Engineer: The target is a rhodanese-like domain-containing protein from Saprospirales: MERGKNKPPQSCAPRRWDMLKQQLNNLSPEAFREKLQGGGLLLDVRRPEEFAQGHLPGAINIDYLSFDLWEQLRALPRDKPILVYCQTERRALRVCMLLQNGGFPEVHNLDLGLNAWLKTFGRLAGS

The starting nanobody, numbered sequentially like the target, is: QVQLVESGGGLVQPGRSLRLSCAASGYNIELGIVAWYRQAPGKQRELVASILGDGTTTYADSVKGRFTISRDNGKNTVYLQMNSLKPEDTAVYYCNVLPQDYWGQGTQVTVSS

Co-folded model of the target and the binder:
Amino acid sequence: MERGKNKPPQSCAPRRWDMLKQQLNNLSPEAFREKLQGGGLLLDVRRPEEFAQGHLPGAINIDYLSFDLWEQLRALPRDKPILVYCQTERRALRVCMLLQNGGFPEVHNLDLGLNAWLKTFGRLAGS
Amino acid sequence: QVQLVESGGGLVQPGRSLRLSCAASGYNIELGIVAWYRQAPGKQRELVASILGDGTTTYADSVKGRFTISRDNGKNTVYLQMNSLKPEDTAVYYCNVLPQDYWGQGTQVTVSS
Repeated sequence: MERGKNKPPQSCAPRRWDMLKQQLNNLSPEAFREKLQGGGLLLDVRRPEEFAQGHLPGAINIDYLSFDLWEQLRALPRDKPILVYCQTERRALRVCMLLQNGGFPEVHNLDLGLNAWLKTFGRLAGS
Repeated sequence: QVQLVESGGGLVQPGRSLRLSCAASGYNIELGIVAWYRQAPGKQRELVASILGDGTTTYADSVKGRFTISRDNGKNTVYLQMNSLKPEDTAVYYCNVLPQDYWGQGTQVTVSS
């Protein structure tokens, strides 16, 4: 028996995470590296302690947990791509959403973060 | 259009509590940053507390331990529980949403003996 066309669709599942990902341009480590080689600002949104232990070359650090997060983000250049990563995915996805909703025209997320980068390339060196 | 309506302000004695509410419409509080600011007469507006879509909270040092920001996603409403109020907490409290940078009208909190 088909659900009738007169019945509204039912959705029981929270779609927050899936919706967030679908709205973003998520790049594999390989695609992220290619985009980075074409220019752009590389943004590490991890804690300063994590950044100090090792980060992608050329990255600037804006801590996702900082009290003035949006003040720092809104000051970033809008005329070049912003390439965002964290250790896994959650912090970077949220930052990408803030940037997109804040009018940044080109924002890319490193899918599954620095962990995926290291799994793919074996080291933090950018090229 | 984003609209923010603050409520819950009032006149209270030092040491007492108040709970502020910020009801949002046209903005999904789960997708951005919701913050409480305050402005005392003759002072600059200052950030008091913020909550991000994932529930992460931050606090100004002057209110840490006394104030708690929280939300009810079903009501699209953010709260500021203010305990152990001091005269220096007297201010107009504003709700702000980012990155769209909309503000509510403010609610007055006065802490006076």

Analyst: Every structure and binding outcome discussed here is computed, not measured.

Engineer: What does D101A, in the binder's CDR3, do?

Analyst: The modelled interaction gets weaker. The edit removes a negative charge, but neither design has a reliable placement on the target, so contacts cannot explain the result.

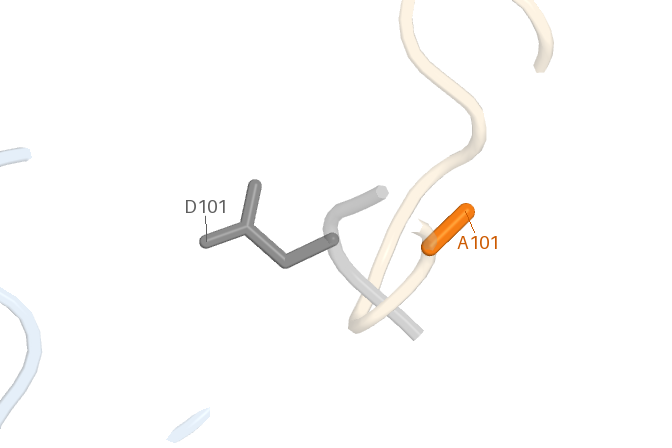
D101A, with the old binder laid onto the new pose, the old side chain gray and the new orange; target residues, blue in close-ups, are too distant to appear. Here and below, any dashes link polar atoms that lie close in one sampled model; some don't hold up in repeat predictions, and the text doesn't count them.

Engineer: And Y59M+P99N, in CDR2 and CDR3?

Analyst: This also weakens the modelled interaction. An aromatic ring and a rigid proline go together, and with the pose still uncertain, neither can be singled out.

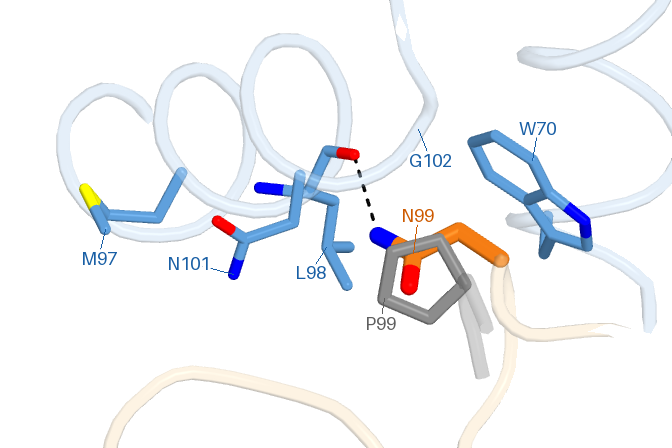
P99N with target W70, M97, L98, N101 and G102.

Engineer: What about D54M+T58W in CDR2?

Analyst: The modelled interaction is weaker. Both side chains become larger and more hydrophobic, but no dependable binding mode emerges to show why that hurts.

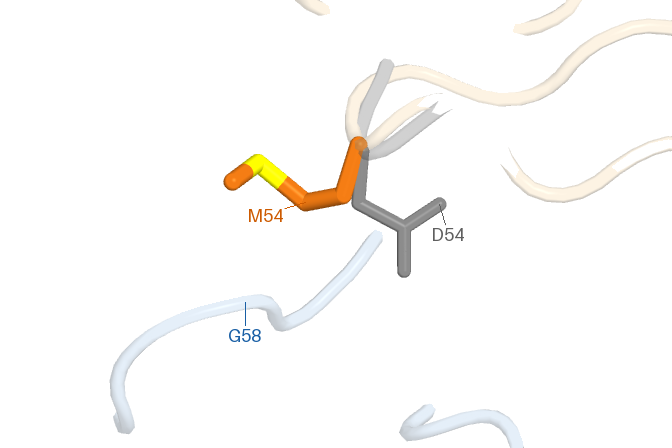
D54M with target G58, the old binder laid onto the new pose.

Engineer: How does L31F+I33V fare in CDR1?

Analyst: It gives a weaker modelled interaction. One hydrophobic side chain grows and another shrinks, again without a trustworthy pose to interpret. The starting nanobody remains the best design so far.

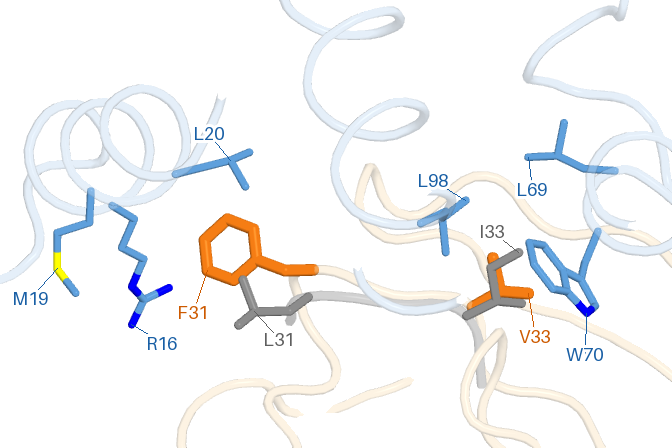
L31F+I33V with target R16, M19, L20, L69, W70 and L98.

Engineer: What happens with T58N+Y59S in CDR2?

Analyst: The modelled interaction gets stronger, and both edits carry forward. The binder now adopts a defined pose, with its N58 against target F67 and its S59 making no consistent contact. The new amide may fit this surface, or removing the bulky tyrosine may help; the variant doesn't separate the two.

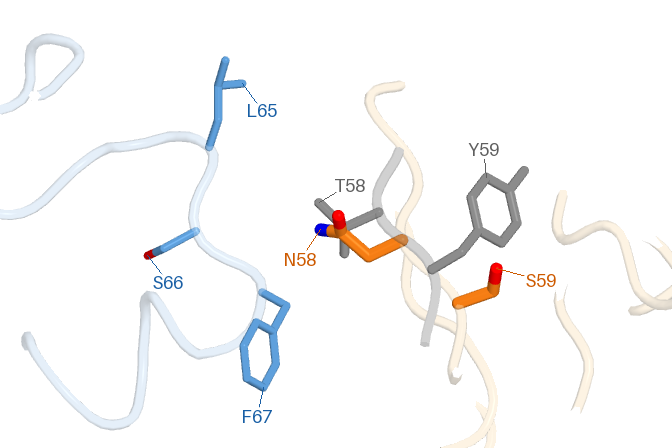
T58N+Y59S with target L65, S66 and F67.

Engineer: From there, what does G53E+D54M do in the same loop?

Analyst: It makes the modelled interaction much weaker. Binder G53 grazes target Y64 and R94 beforehand, while binder D54 lies against Y64 and hydrogen-bonds to it. Afterwards the pose is unreliable. Glutamate may crowd the glycine's space, and methionine cannot reproduce aspartate's hydrogen bonding.

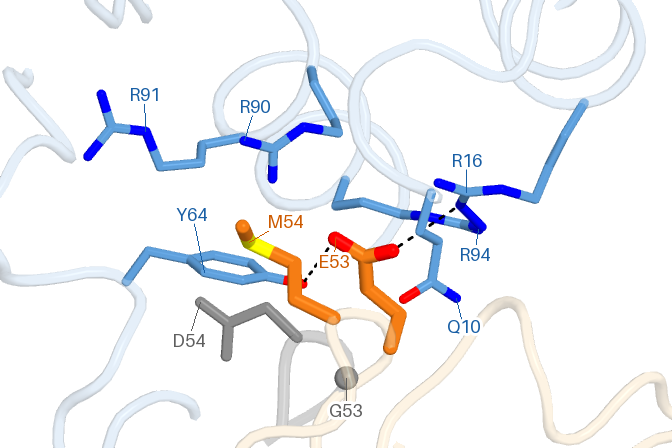
G53E+D54M with target Q10, R16, Y64, R90, R91 and R94.

Engineer: And G55D, next door?

Analyst: The modelled interaction strengthens, making this the best design so far. Neither glycine nor aspartate has a steady target contact here, but binder T56 now rests against target Y64. The benefit may be indirect, through the shape of CDR2.

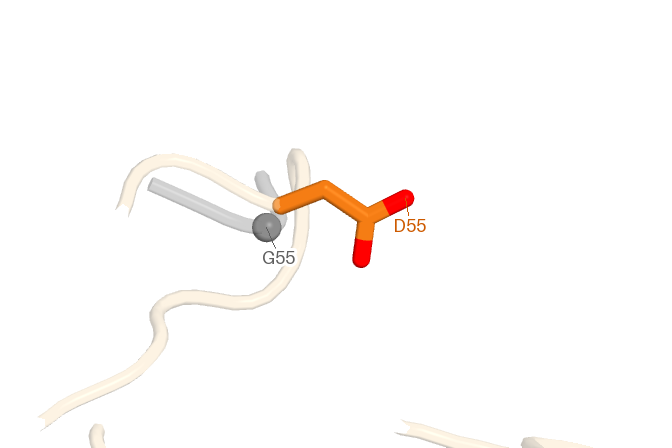
G55D, with no target residue near enough to draw.

Engineer: What comes of L98E in the binder's CDR3?

Analyst: A much weaker modelled interaction. Glutamate touches target W70 as leucine does, but binder D54 loses its packing against target Y64. A carboxylate may be a poor neighbour for the tryptophan ring, with effects that reach CDR2.

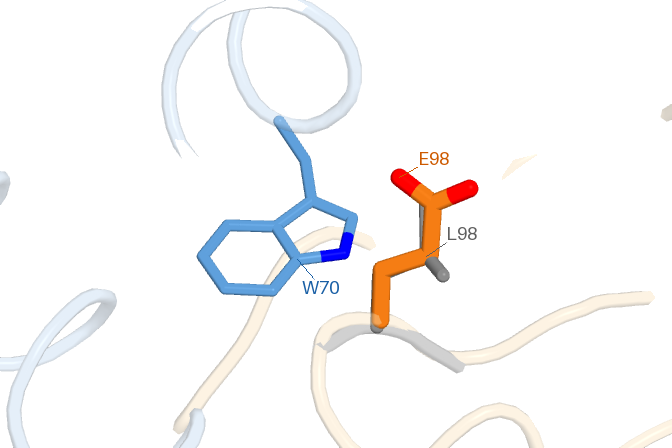
Binder L98E with target W70.

Engineer: And L98F at that position?

Analyst: The modelled interaction gets weaker. Phenylalanine reaches target R74 and the target's own L98 as well as W70. Binder I33 gains contacts with target L69 and W70, and binder D101 forms a salt bridge with target R74. However, binder E30 stops packing against target R16, and binder P99 against target W70 and L98. The ring seems to trade valuable contacts for less useful ones.

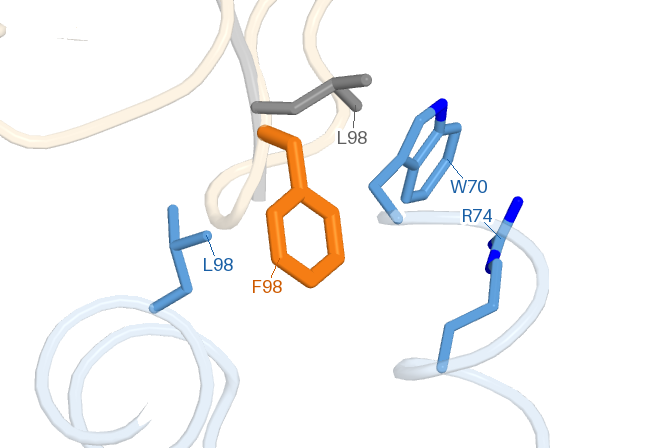
Binder L98F with target W70, R74 and L98.

Engineer: How about I33F in CDR1?

Analyst: The modelled interaction weakens sharply. Binder I33 sits against target L98, whereas the phenylalanine variant has no reliable placement. Both residues are hydrophobic, so size or shape is the likely problem.

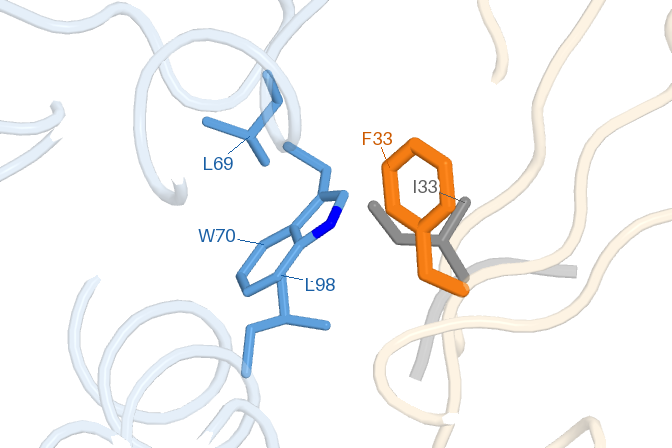
I33F with target L69, W70 and L98.

Engineer: What does E30Y+L98K do, across CDR1 and CDR3?

Analyst: The modelled interaction gets much stronger, and both edits stay. Binder E30 has packing and a salt bridge with target R16, plus a backbone hydrogen bond to target R94. Y30 gives up the salt bridge but keeps the backbone bond, adds another hydrogen bond to R94, and packs against target R16, L20 and R94. Tyrosine plausibly suits this patch by offering both a flat surface and a polar tip.

Binder K98 maintains the contact with target W70. Unlike glutamate, lysine has a long carbon chain and a positive charge, which can both suit an aromatic ring. The contacts change more at position 30, but neither edit is isolated.

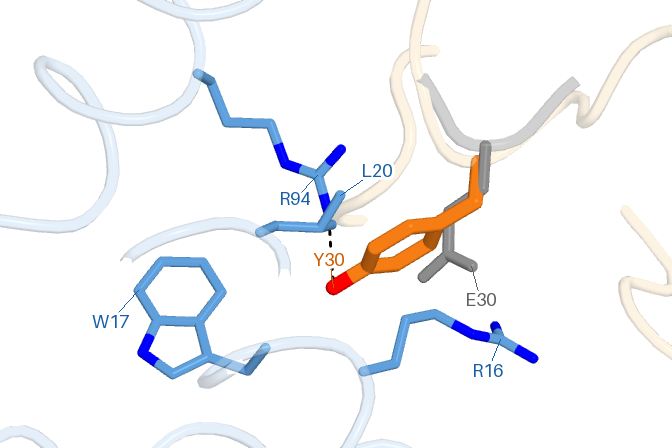
E30Y with target R16, W17, L20 and R94.

Engineer: On that background, what about G32S in CDR1?

Analyst: The modelled interaction becomes far weaker. Binder G32 brushes target L98, while serine has no steady contact. Binder Y30 loses its packing and hydrogen bonds with target R94. New contacts from binder I33, D54 and T56 to target L69, R94 and L65, respectively, don't compensate. Glycine may permit the loop shape that positions Y30.

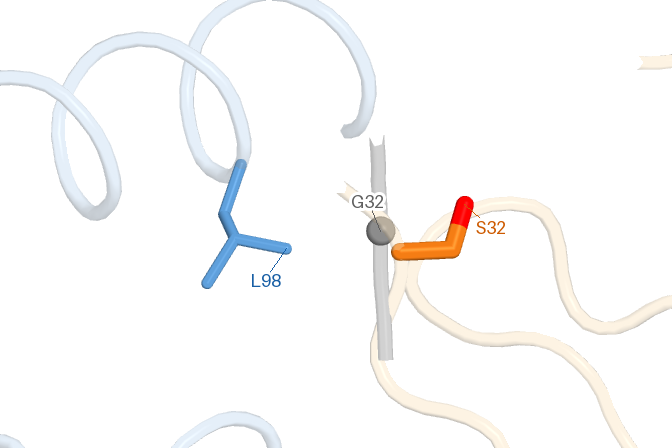
G32S with target L98.

Engineer: And I33R+S59E, in CDR1 and CDR2?

Analyst: That pair greatly weakens the modelled interaction. Before it, binder I33 meets target L98 and binder S59 just reaches target F67; after it, the pose is uncertain. Charges beside these hydrophobic residues are probably costly, though either edit could be responsible.

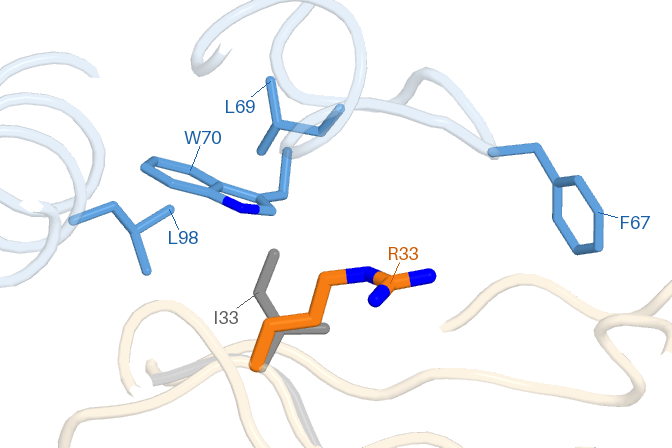
I33R with target F67, L69, W70 and L98, the variant laid onto the earlier design's pose.

Engineer: How does G53I+D54N fare in CDR2?

Analyst: The modelled interaction is much weaker, with no dependable pose. Isoleucine adds branched bulk where binder G53 skims target R94, and asparagine removes the charge from binder D54, the hydrogen-bond partner of target Y64. Crowding at position 53 would also fit G53E+D54M, but both variants remove the aspartate too.

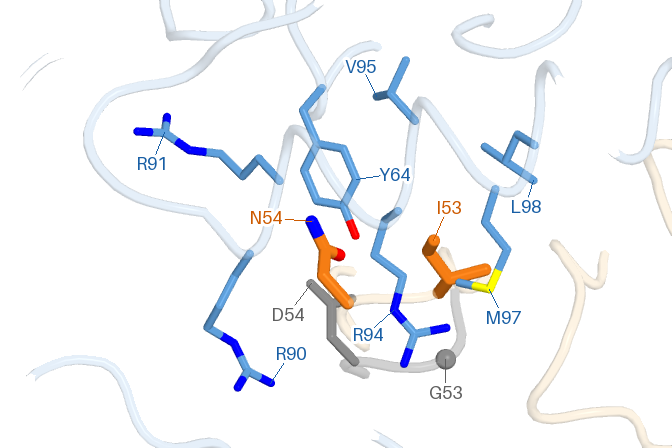
G53I+D54N with target Y64, R90, R91, R94, V95, M97 and L98, the variant laid onto the earlier design's pose.

Engineer: What about Y30A+N58I, in CDR1 and CDR2?

Analyst: Here the modelled interaction gets far weaker. Alanine keeps none of binder Y30's contacts. Binder I58 packs against target L65 and F67 but lacks N58's hydrogen bond to the L65 backbone. Binder T56 also loses target Y64, and binder P99 loses target L98. Losing the tyrosine probably matters, though its share is unknown.

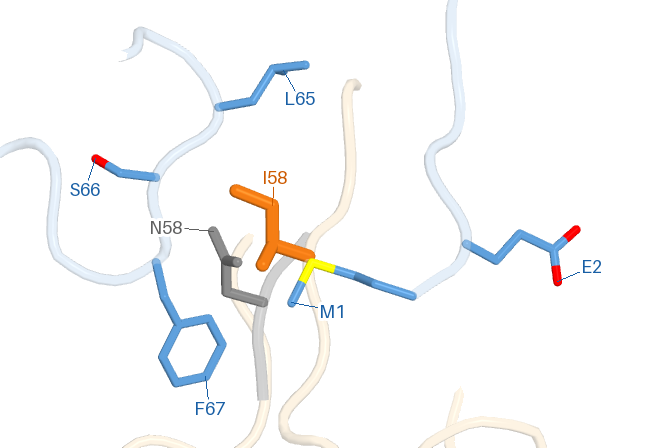
N58I with target M1, E2, L65, S66 and F67.

Engineer: And N58Q+P99S, in CDR2 and CDR3?

Analyst: Again the modelled interaction is much weaker, and the placement becomes doubtful. Glutamine may be too long to reproduce binder N58's bond to target L65. Serine lacks the ring that binder P99 sets against target W70, L98, N101 and G102. Either change could account for it.

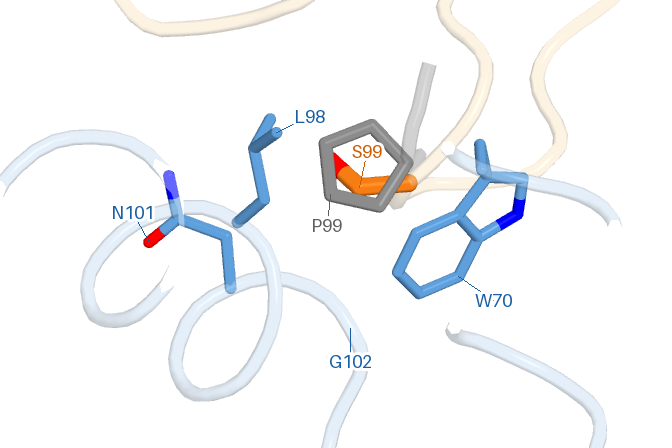
P99S with target W70, L98, N101 and G102.

Engineer: What does P99I do alone?

Analyst: It weakens the modelled interaction greatly. Isoleucine retains target W70, L98 and N101 but loses G102. Binder L31 gains a backbone hydrogen bond to target N101, and binder K98 a salt bridge with target E71, so the contacts hardly explain such a large drop. Proline's compact shape or backbone constraint may be what matters.

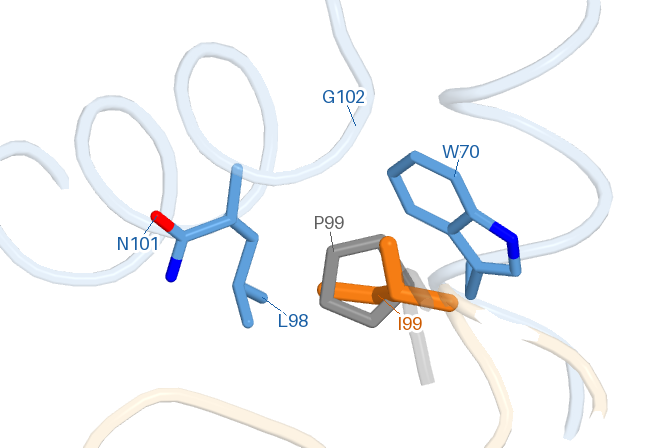
P99I with target W70, L98, N101 and G102.

Engineer: And P99G?

Analyst: The modelled interaction gets much weaker, and no reliable pose remains. Glycine removes both the packing surface and the rigidity, which supports a specific role for proline in CDR3.

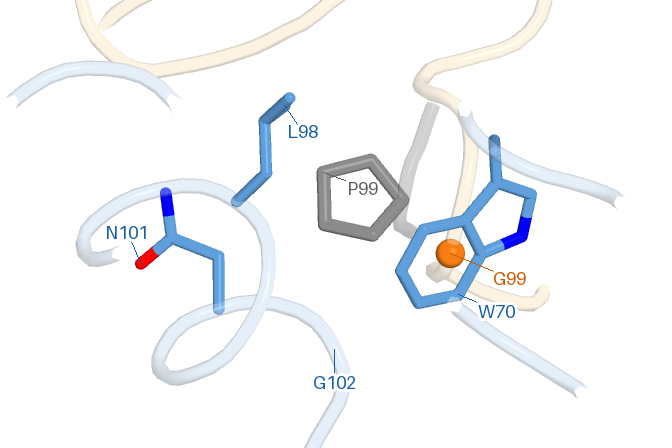
P99G with target W70, L98, N101 and G102.

Engineer: What happens with L31Y in CDR1?

Analyst: The modelled interaction gets stronger, and the edit is kept. Binder L31 only grazes target L20, R94, M97, L98 and N101. Y31 packs against target L20 and M97 and hydrogen-bonds to target Q23, while binder D54 gains packing against target R94. The ring seems to fill a loose spot, with its hydroxyl reaching a polar partner. The earlier L31F lacks that hydroxyl, but comes with I33V on a different background, so it isn't a clean comparison.

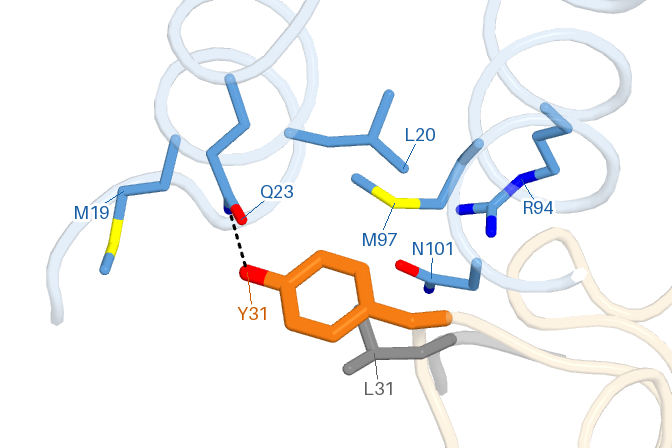
L31Y with target M19, L20, Q23, R94, M97 and N101.

Engineer: Which design is best overall?

Analyst: The one carrying E30Y+L31Y+G55D+T58N+Y59S+L98K. Its modelled interaction is much stronger than the starting nanobody's, and its interface is confidently predicted. The sequence is: QVQLVESGGGLVQPGRSLRLSCAASGYNIYYGIVAWYRQAPGKQRELVASILGDDTTNSADSVKGRFTISRDNGKNTVYLQMNSLKPEDTAVYYCNVKPQDYWGQGTQVTVSS

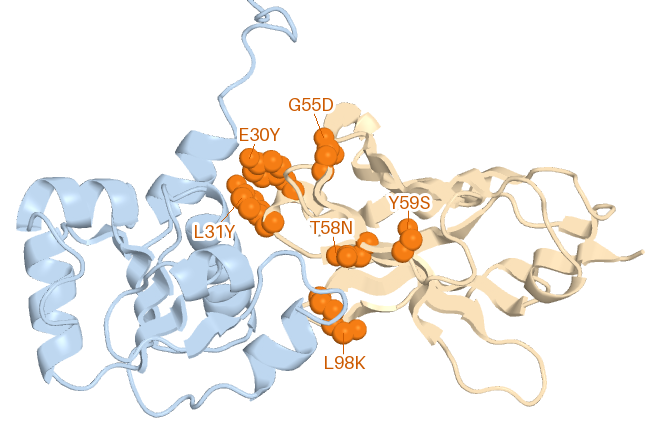
The final complex, with the target pale blue, the binder pale orange and side chains that differ from the start as orange spheres.

Engineer: So what does this target want from a binder?

Analyst: The predictions favor aromatic side chains with polar tips at binder positions 30 and 31, facing target R16, L20, Q23, R94 and M97 on the helices. Beside them, they favor glycine at 32 and a medium-sized aliphatic residue, I33, against target L98. In CDR3 they favor proline at 99, against target W70, L98, N101 and G102, and accommodate lysine or leucine at binder position 98 beside W70.

At the target's loop, the favored design surrounds Y64 with binder L52, D54 and T56, possibly helped indirectly by D55. Short polar side chains supply the hydrogen bonds, from binder D54 to target Y64 and from binder N58 to the target's L65 backbone. Binder framework residues L47 and N73 add packing against target F67 and R16, respectively.

The predictions disfavor replacing binder P99, or placing serine at 32, phenylalanine at 33, or glutamate or phenylalanine at 98. With less certainty, because the edits come in pairs, they also disfavor a charge at 33, bulk at 53, and the loss of Y30, D54 or N58.